Side-chain choices in a minibinder against ribosomal protein bL25

The target was bL25, a protein of the large ribosomal subunit in Enterobacterales. Its site comprised a helical patch, a neighbouring strand and the loop that follows the strand.

Target sequence: MLTINTIERNKLGKRNSRKLRRNNKIPAVLYKNKENPIHITLIHDEIINKKNKKDFFEPLNLIVNNKKIKAKIKEIQYHPFKPKLIHIDFIIIN

Starting binder, 70 residues: GEGERKRVMKQLKALYKKIKAAGSPSKAQLMETARLYFAARRLAKESDEFRRQVDEIMFKFALLREEINQ

Co-folded model of the target and the binder:
């Protein structure tokens, strides 16, 4: 099962998201059932990597504040013209 | 519907193969990839299975673009 390190973020909004992307980071959201979502940041090179091609779309672990959270991809938004991911939505499973 | 989803996915896969074989995308291929992606996103609302397939092929495009830029 793939494990991905994340950084919880408290700065939100379009301006912050653009700043993250300029710095090789991907804004993401981890949705919890009936609770406020967790806003996280991913590192582009840790995501866009051949080693992840097979397992990224299967259930995976997100490390958030040193805790493993089992999740899966809910949706990805890709940049249509640049090799960049705009946003990733995860949903907690189990 | 299902027919259009299959057509769009076939076109995305064919375009991926052409770009990979050429080693880089032409300007026209970038525009066509964008057009197909927007169509695929709209159609993905119809089927979670298709949404996953779209995310998977687009991940392959991202990997390819990363390799080309290096």
């Amino acid at each position: 099962m793939l494990t991905i390190n994340t950084i919880e973020r408290n700065k939100l909004g379009k301006r912050n998201s653009r700043k993250l992307r300029r710095n090789n980071k991907i804004p993401a959201v981890l949705y919890k059932n009936k609770e406020n979502p967790i806003h996280i940041t991913l590192i582009h090179d840790e995501i866009i990597n051949k080693k992840n091609k097979k397992d990224f779309f299967e259930p995976l672990n997100l490390i958030v504040n040193n805790k493993k959270i089992k999740a899966k991809i809910k949706e990805i938004q890709y940049h249509p013209f640049k090799p960049k991911l705009i946003h990733i939505d995860f949903i907690i499973i189990n | 519907g299902e027919g259009e989803r299959k057509r769009v996915m076939k076109q995305l896969k064919a375009l991926y193969k052409k770009i990979k074989a050429a080693g880089s995308p032409s300007k026209a291929q970038l525009m066509e990839t964008a057009r197909l992606y927007f169509a695929a996103r709209r159609l993905a609302k119809e089927s979670d299975e298709f949404r996953r397939q779209v995310d998977e092929i687009m991940f392959k495009f991202a990997l390819l673009r990363e390799e080309i830029n290096q």

The binder met this site with its second and third helices. Each candidate was made from the incumbent, the best design so far, and compared with it. Every structure and outcome here reflects a computed prediction of the interface rather than a laboratory measurement.

1. D55N changed an aspartate in binder helix 3 that lay against target F57 and I76 and hydrogen-bonded through its backbone to Y78. When the swap was introduced, predicted binding improved. N55 kept those contacts and added a hydrogen bond to the target's I76 backbone, plausibly because an amide can donate where a carboxylate cannot. This candidate became the incumbent.

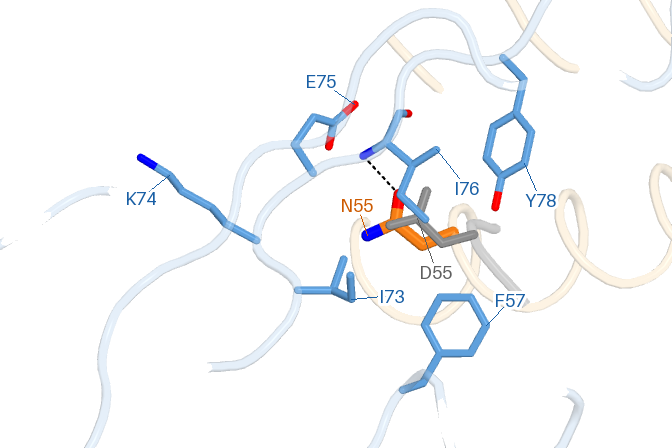
D55N beside target F57, I76 and Y78, with the old side chain gray, the new one orange and target residues blue. The close-ups each come from a single predicted structure, whose polar contacts are dashed; the text counts only contacts that most of the models share.

2. L30I+R51Y altered a helix 2 leucine that grazed target P80 and F81, and a helix 3 arginine that touched E75 and hydrogen-bonded to the K74 backbone. What happened to predicted binding was that it fell sharply. No reliable pose emerged. Losing the arginine's hold on the strand may have mattered, but neither swap was tested alone.

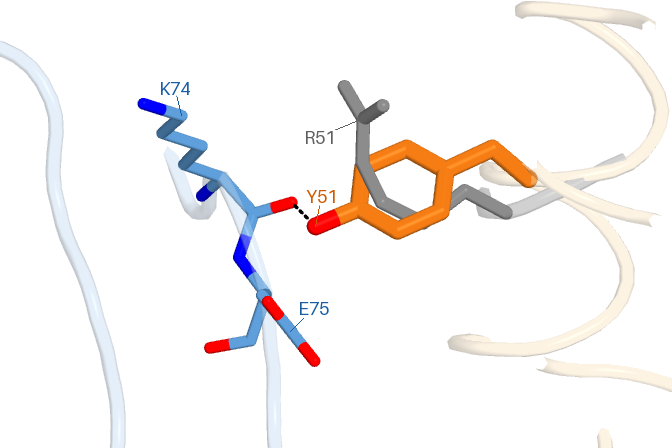
R51Y near target K74 and E75.

3. E56P replaced a helix 3 glutamate that rested on target F57. The computed binding verdict was much worse, and the binder could not be placed with confidence. Proline lacks the backbone hydrogen that a helix needs, so it probably distorted this contact helix.

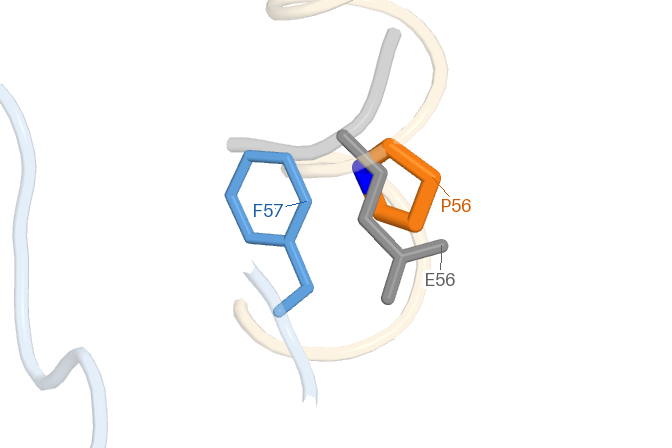
E56P laid onto the incumbent's pose, beside target F57.

4. Y37F+R41M changed two helix 2 residues: the tyrosine packed against target Y78 and hydrogen-bonded to its backbone, while the arginine touched Q77. The verdict on the pair was greatly reduced predicted binding. F37 met target Y78 and P80, and M41 still reached Q77, but the tyrosine's bond was gone, as were those from the binder backbone at 55 and 59 to Y78. Disruption around Y78 was a likely cause, though the blame could not be divided here.

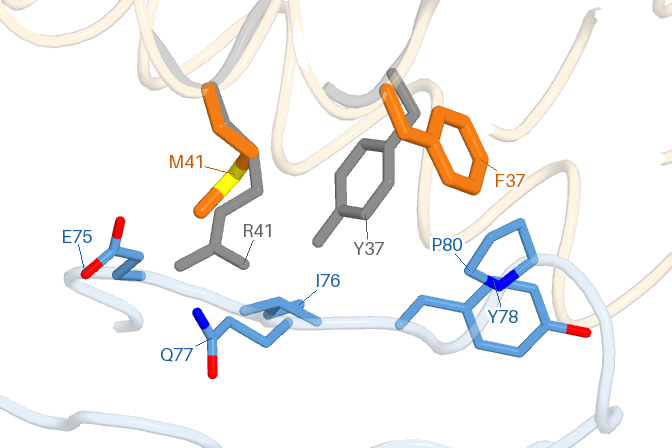
Y37F+R41M near target Q77, Y78 and P80.

5. T33K lengthened a helix 2 residue that had no consistent target contact. With this swap, the complex was predicted to form about as readily. The lysine only brushed target P80 and F81, apparently too lightly to matter, and the incumbent stayed.

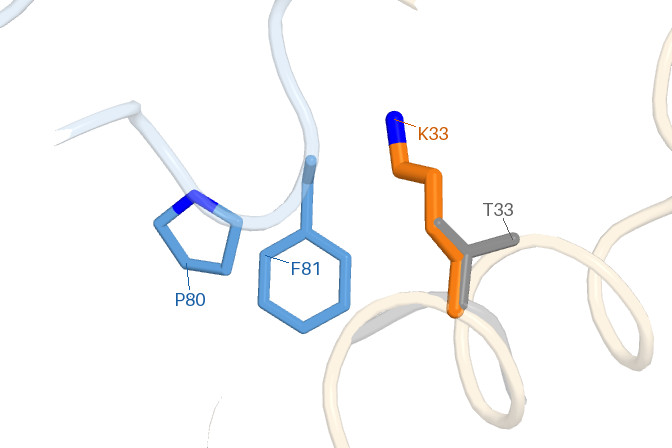
T33K near target P80 and F81.

6. F38Y added a hydroxyl to a helix 2 ring that sat against target P80. When it was introduced, modelled binding held roughly steady. Tyrosine made the same contact, suggesting that the ring did the work. The swap was not kept.

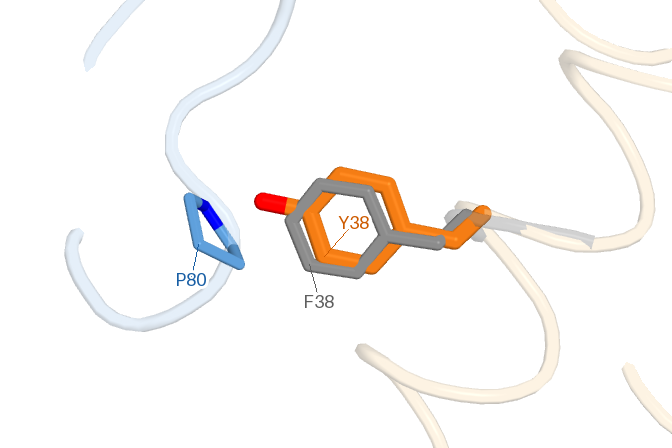
F38Y beside target P80.

7. P25I+A62L changed a binder loop proline with no steady target contact and a helix 3 alanine that scarcely reached target I48 and P83. Predicted binding went up. I25 still made no steady contact, whereas L62 nestled among target I48, Y78, P83, K84 and L85. Filling this largely nonpolar pocket was the likelier explanation, although an indirect effect of the loop swap could not be excluded. Both were carried forward.

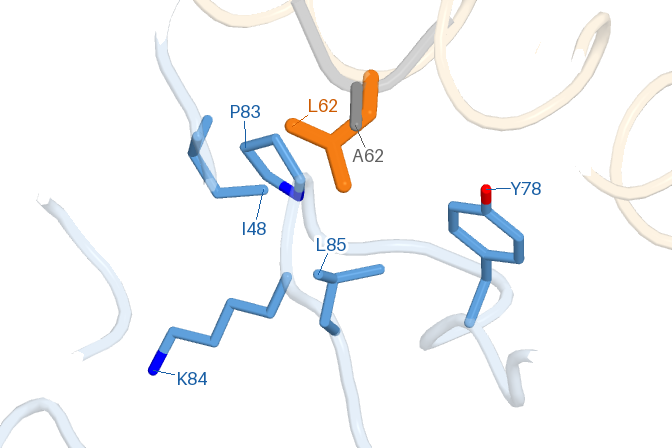
A62L among target I48, Y78, P83, K84 and L85.

8. N55D+E66K reversed the first swap, at the asparagine that touched target F57, I76 and Y78, and flipped the charge of a helix 3 glutamate lying on P83. The computed binding verdict was an improvement. D55 lost the F57 contact but retained a hydrogen bond to the I76 backbone, so that bond did not require an amide after all. K66 reached target I48 as well as P83. The lysine's long nonpolar stem may have helped, but its share was not isolated. This candidate became the incumbent.

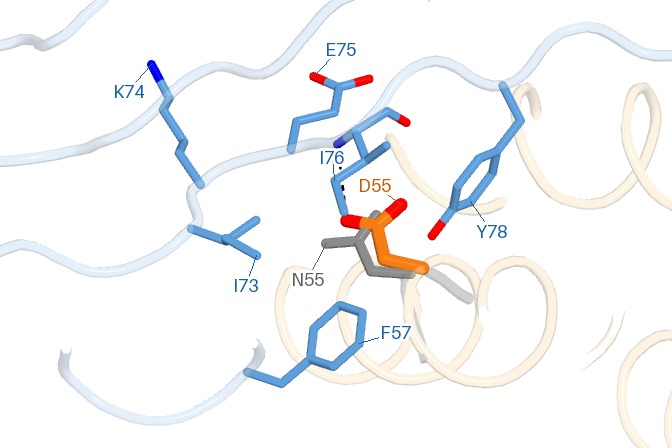
N55D beside target F57, I76 and Y78.

9. Y37F+R52K altered the binder tyrosine bonded to the target's Y78 backbone and a helix 3 arginine that hydrogen-bonded to the F57 backbone and formed a salt bridge with E58. The verdict was much weaker predicted binding, with no dependable pose. Lysine keeps arginine's charge but has fewer hydrogen-bond donors; with the tyrosine hydroxyl also removed, its own cost remained unknown.

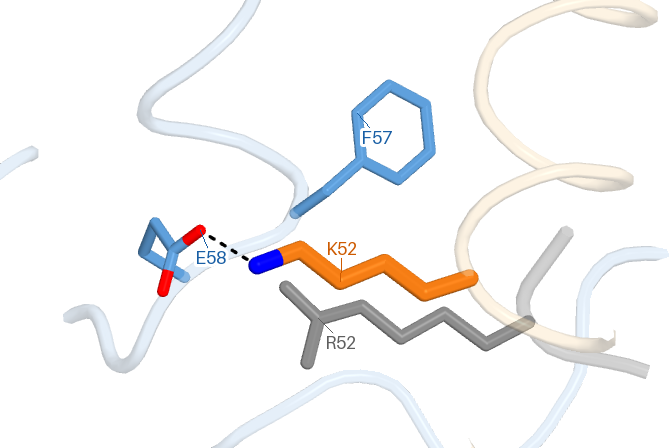
R52K near target F57 and E58.

10. L62K put a charge in place of the binder leucine surrounded by target I48, Y78, P83, K84 and L85. With this swap, the complex was expected to form less readily. K62 hydrogen-bonded to the backbones of target H79 and K82 but lost K84 and L85. The new bonds probably did not repay the lost packing and the cost of partly burying a charge. Leucine stayed.

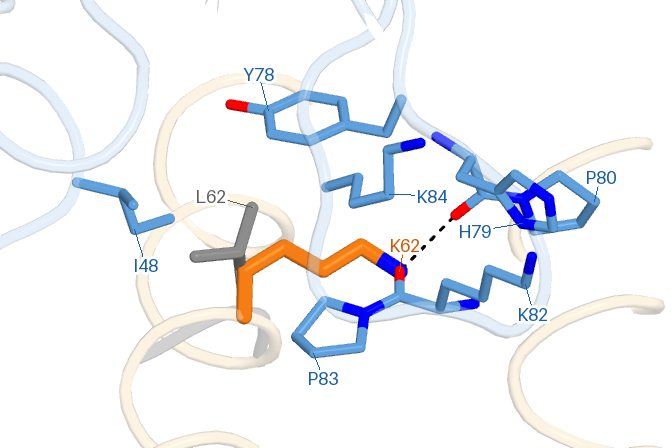
L62K among target I48, Y78, H79, K82, P83 and K84.

11. E56Y placed a ring where the binder's glutamate rested on target F57. When it was introduced, predicted binding barely moved. Y56 touched both K53 and F57 of the target, while nearby contacts were gained and lost. This tolerance suggested that proline had harmed the backbone rather than removed an essential side chain. The incumbent stood.

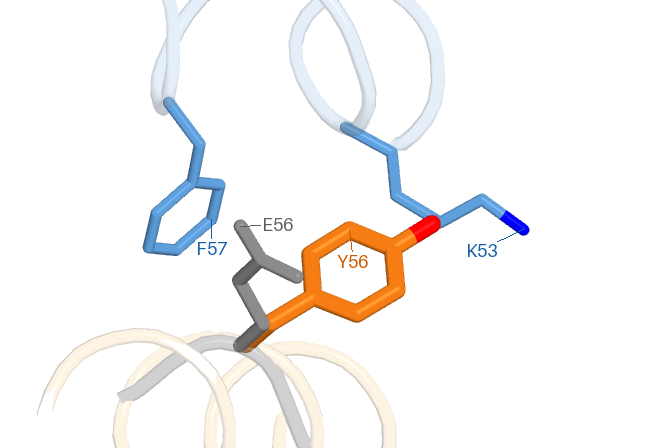
E56Y beside target K53 and F57.

12. M31L exchanged a helix 2 methionine that leaned on target F81. Modelled binding stayed about where it was. Leucine met the same ring, so either nonpolar side chain seemed adequate, and methionine was retained.

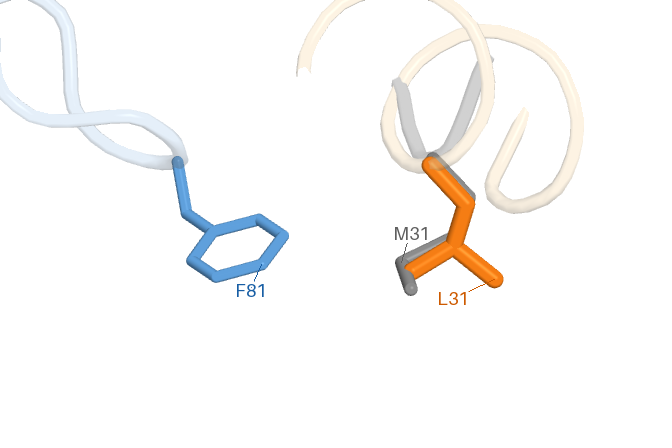
M31L beside target F81.

13. L62F+L63N changed the binder leucine in the pocket between target I48 and L85, along with its neighbour, which touched I48 and K53. The computed binding verdict was far worse. F62 kept the pocket contacts and added target H44, while N63 held only K53. The ring may have crowded the pocket, or the polar asparagine may have left I48 poorly covered. Neither swap was kept.

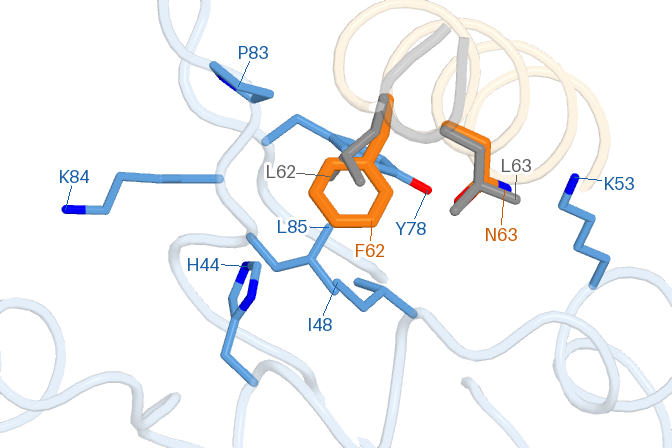
L62F+L63N near target H44, I48, K53, Y78 and L85.

14. L30W+F38W enlarged two helix 2 residues that packed against target F81 and P80, respectively. The verdict was reduced predicted binding. W30 stayed on F81 and gained a hydrogen bond to its backbone, but W38 only skimmed P80, and binder F59 lost target Y78. The added bulk may have shifted the helices, though either swap could have been responsible. The incumbent remained.

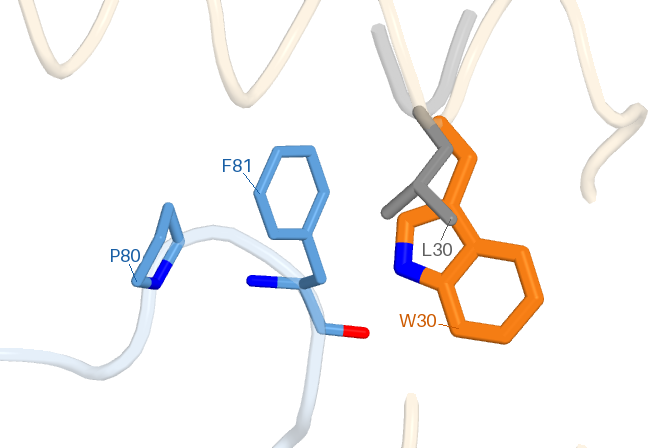
L30W near target P80 and F81.

15. Y37F, now alone, removed the hydroxyl from the binder tyrosine that packed against target Y78 and bonded to its backbone. With this swap, the complex was predicted to form far less readily. F37 made no lasting contact, and binder L30, A34 and F38 lost contacts with target F81 or P80. The hydroxyl therefore appeared to anchor helix 2, and its loss could have accounted for both earlier setbacks involving Y37F. Tyrosine was retained.

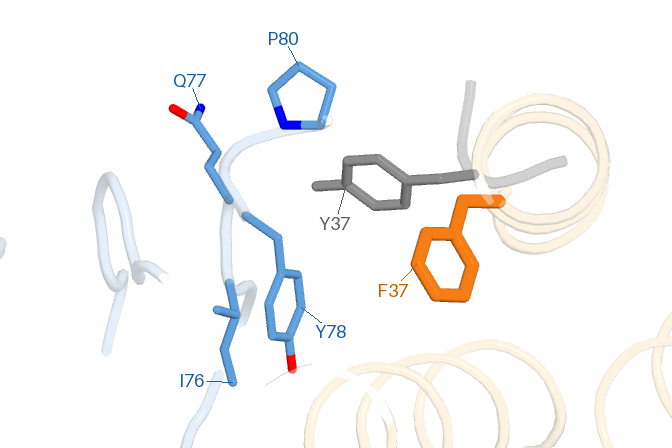
Y37F near target Y78 and P80.

16. F59I+N69R changed a helix 3 phenylalanine that contacted target I47, F56, F57, Y78 and L85, and an asparagine that just reached P83. When the pair was introduced, predicted binding declined steeply. R69 settled against P83, but I59 touched only Y78, and binder D55 lost its bond to the I76 backbone. The smaller, branched residue probably underfilled the hydrophobic cavity, although it was not tested separately.

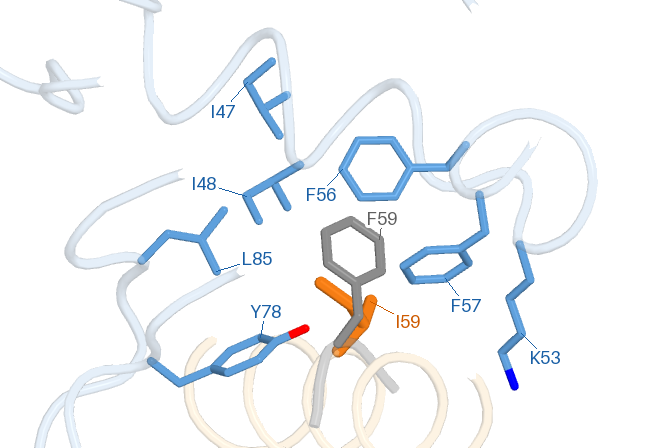
F59I among target I47, F56, F57, Y78 and L85.

The best design overall was candidate 8, which differed from the start by P25I+A62L+E66K. It was predicted to bind far better than the starting binder, with a confidently modelled interface.

Final sequence: GEGERKRVMKQLKALYKKIKAAGSISKAQLMETARLYFAARRLAKESDEFRRQVDEIMFKFLLLRKEINQ

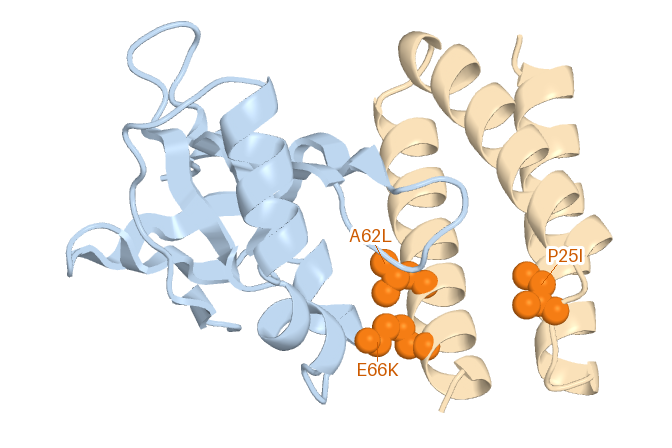
The final complex, with the target pale blue, the binder pale orange and side chains that differ from the start shown as orange spheres.

The predictions favored a nonpolar core on binder helix 3: phenylalanine at 59 against target I47, F56 and F57, leucine at 62 in the pocket between I48 and L85, and leucine at 63 over I48. Polar anchors surrounded it, most clearly the Y37 hydroxyl on the target's Y78 backbone. The best design also kept arginines at 51 and 52, aspartate at 55 and lysine at 66, though their separate worth was less certain. Target P80 and F81 suited moderately sized nonpolar or aromatic partners at binder 30, 31 and 38, while positions 33 and 56 tolerated some variation. The predictions argued against removing the Y37 hydroxyl, placing proline at 56 or putting lysine at 62. Less directly, from paired swaps, they discouraged shrinking F59, combining a ring at 62 with a polar residue at 63, and placing tryptophans at both 30 and 38.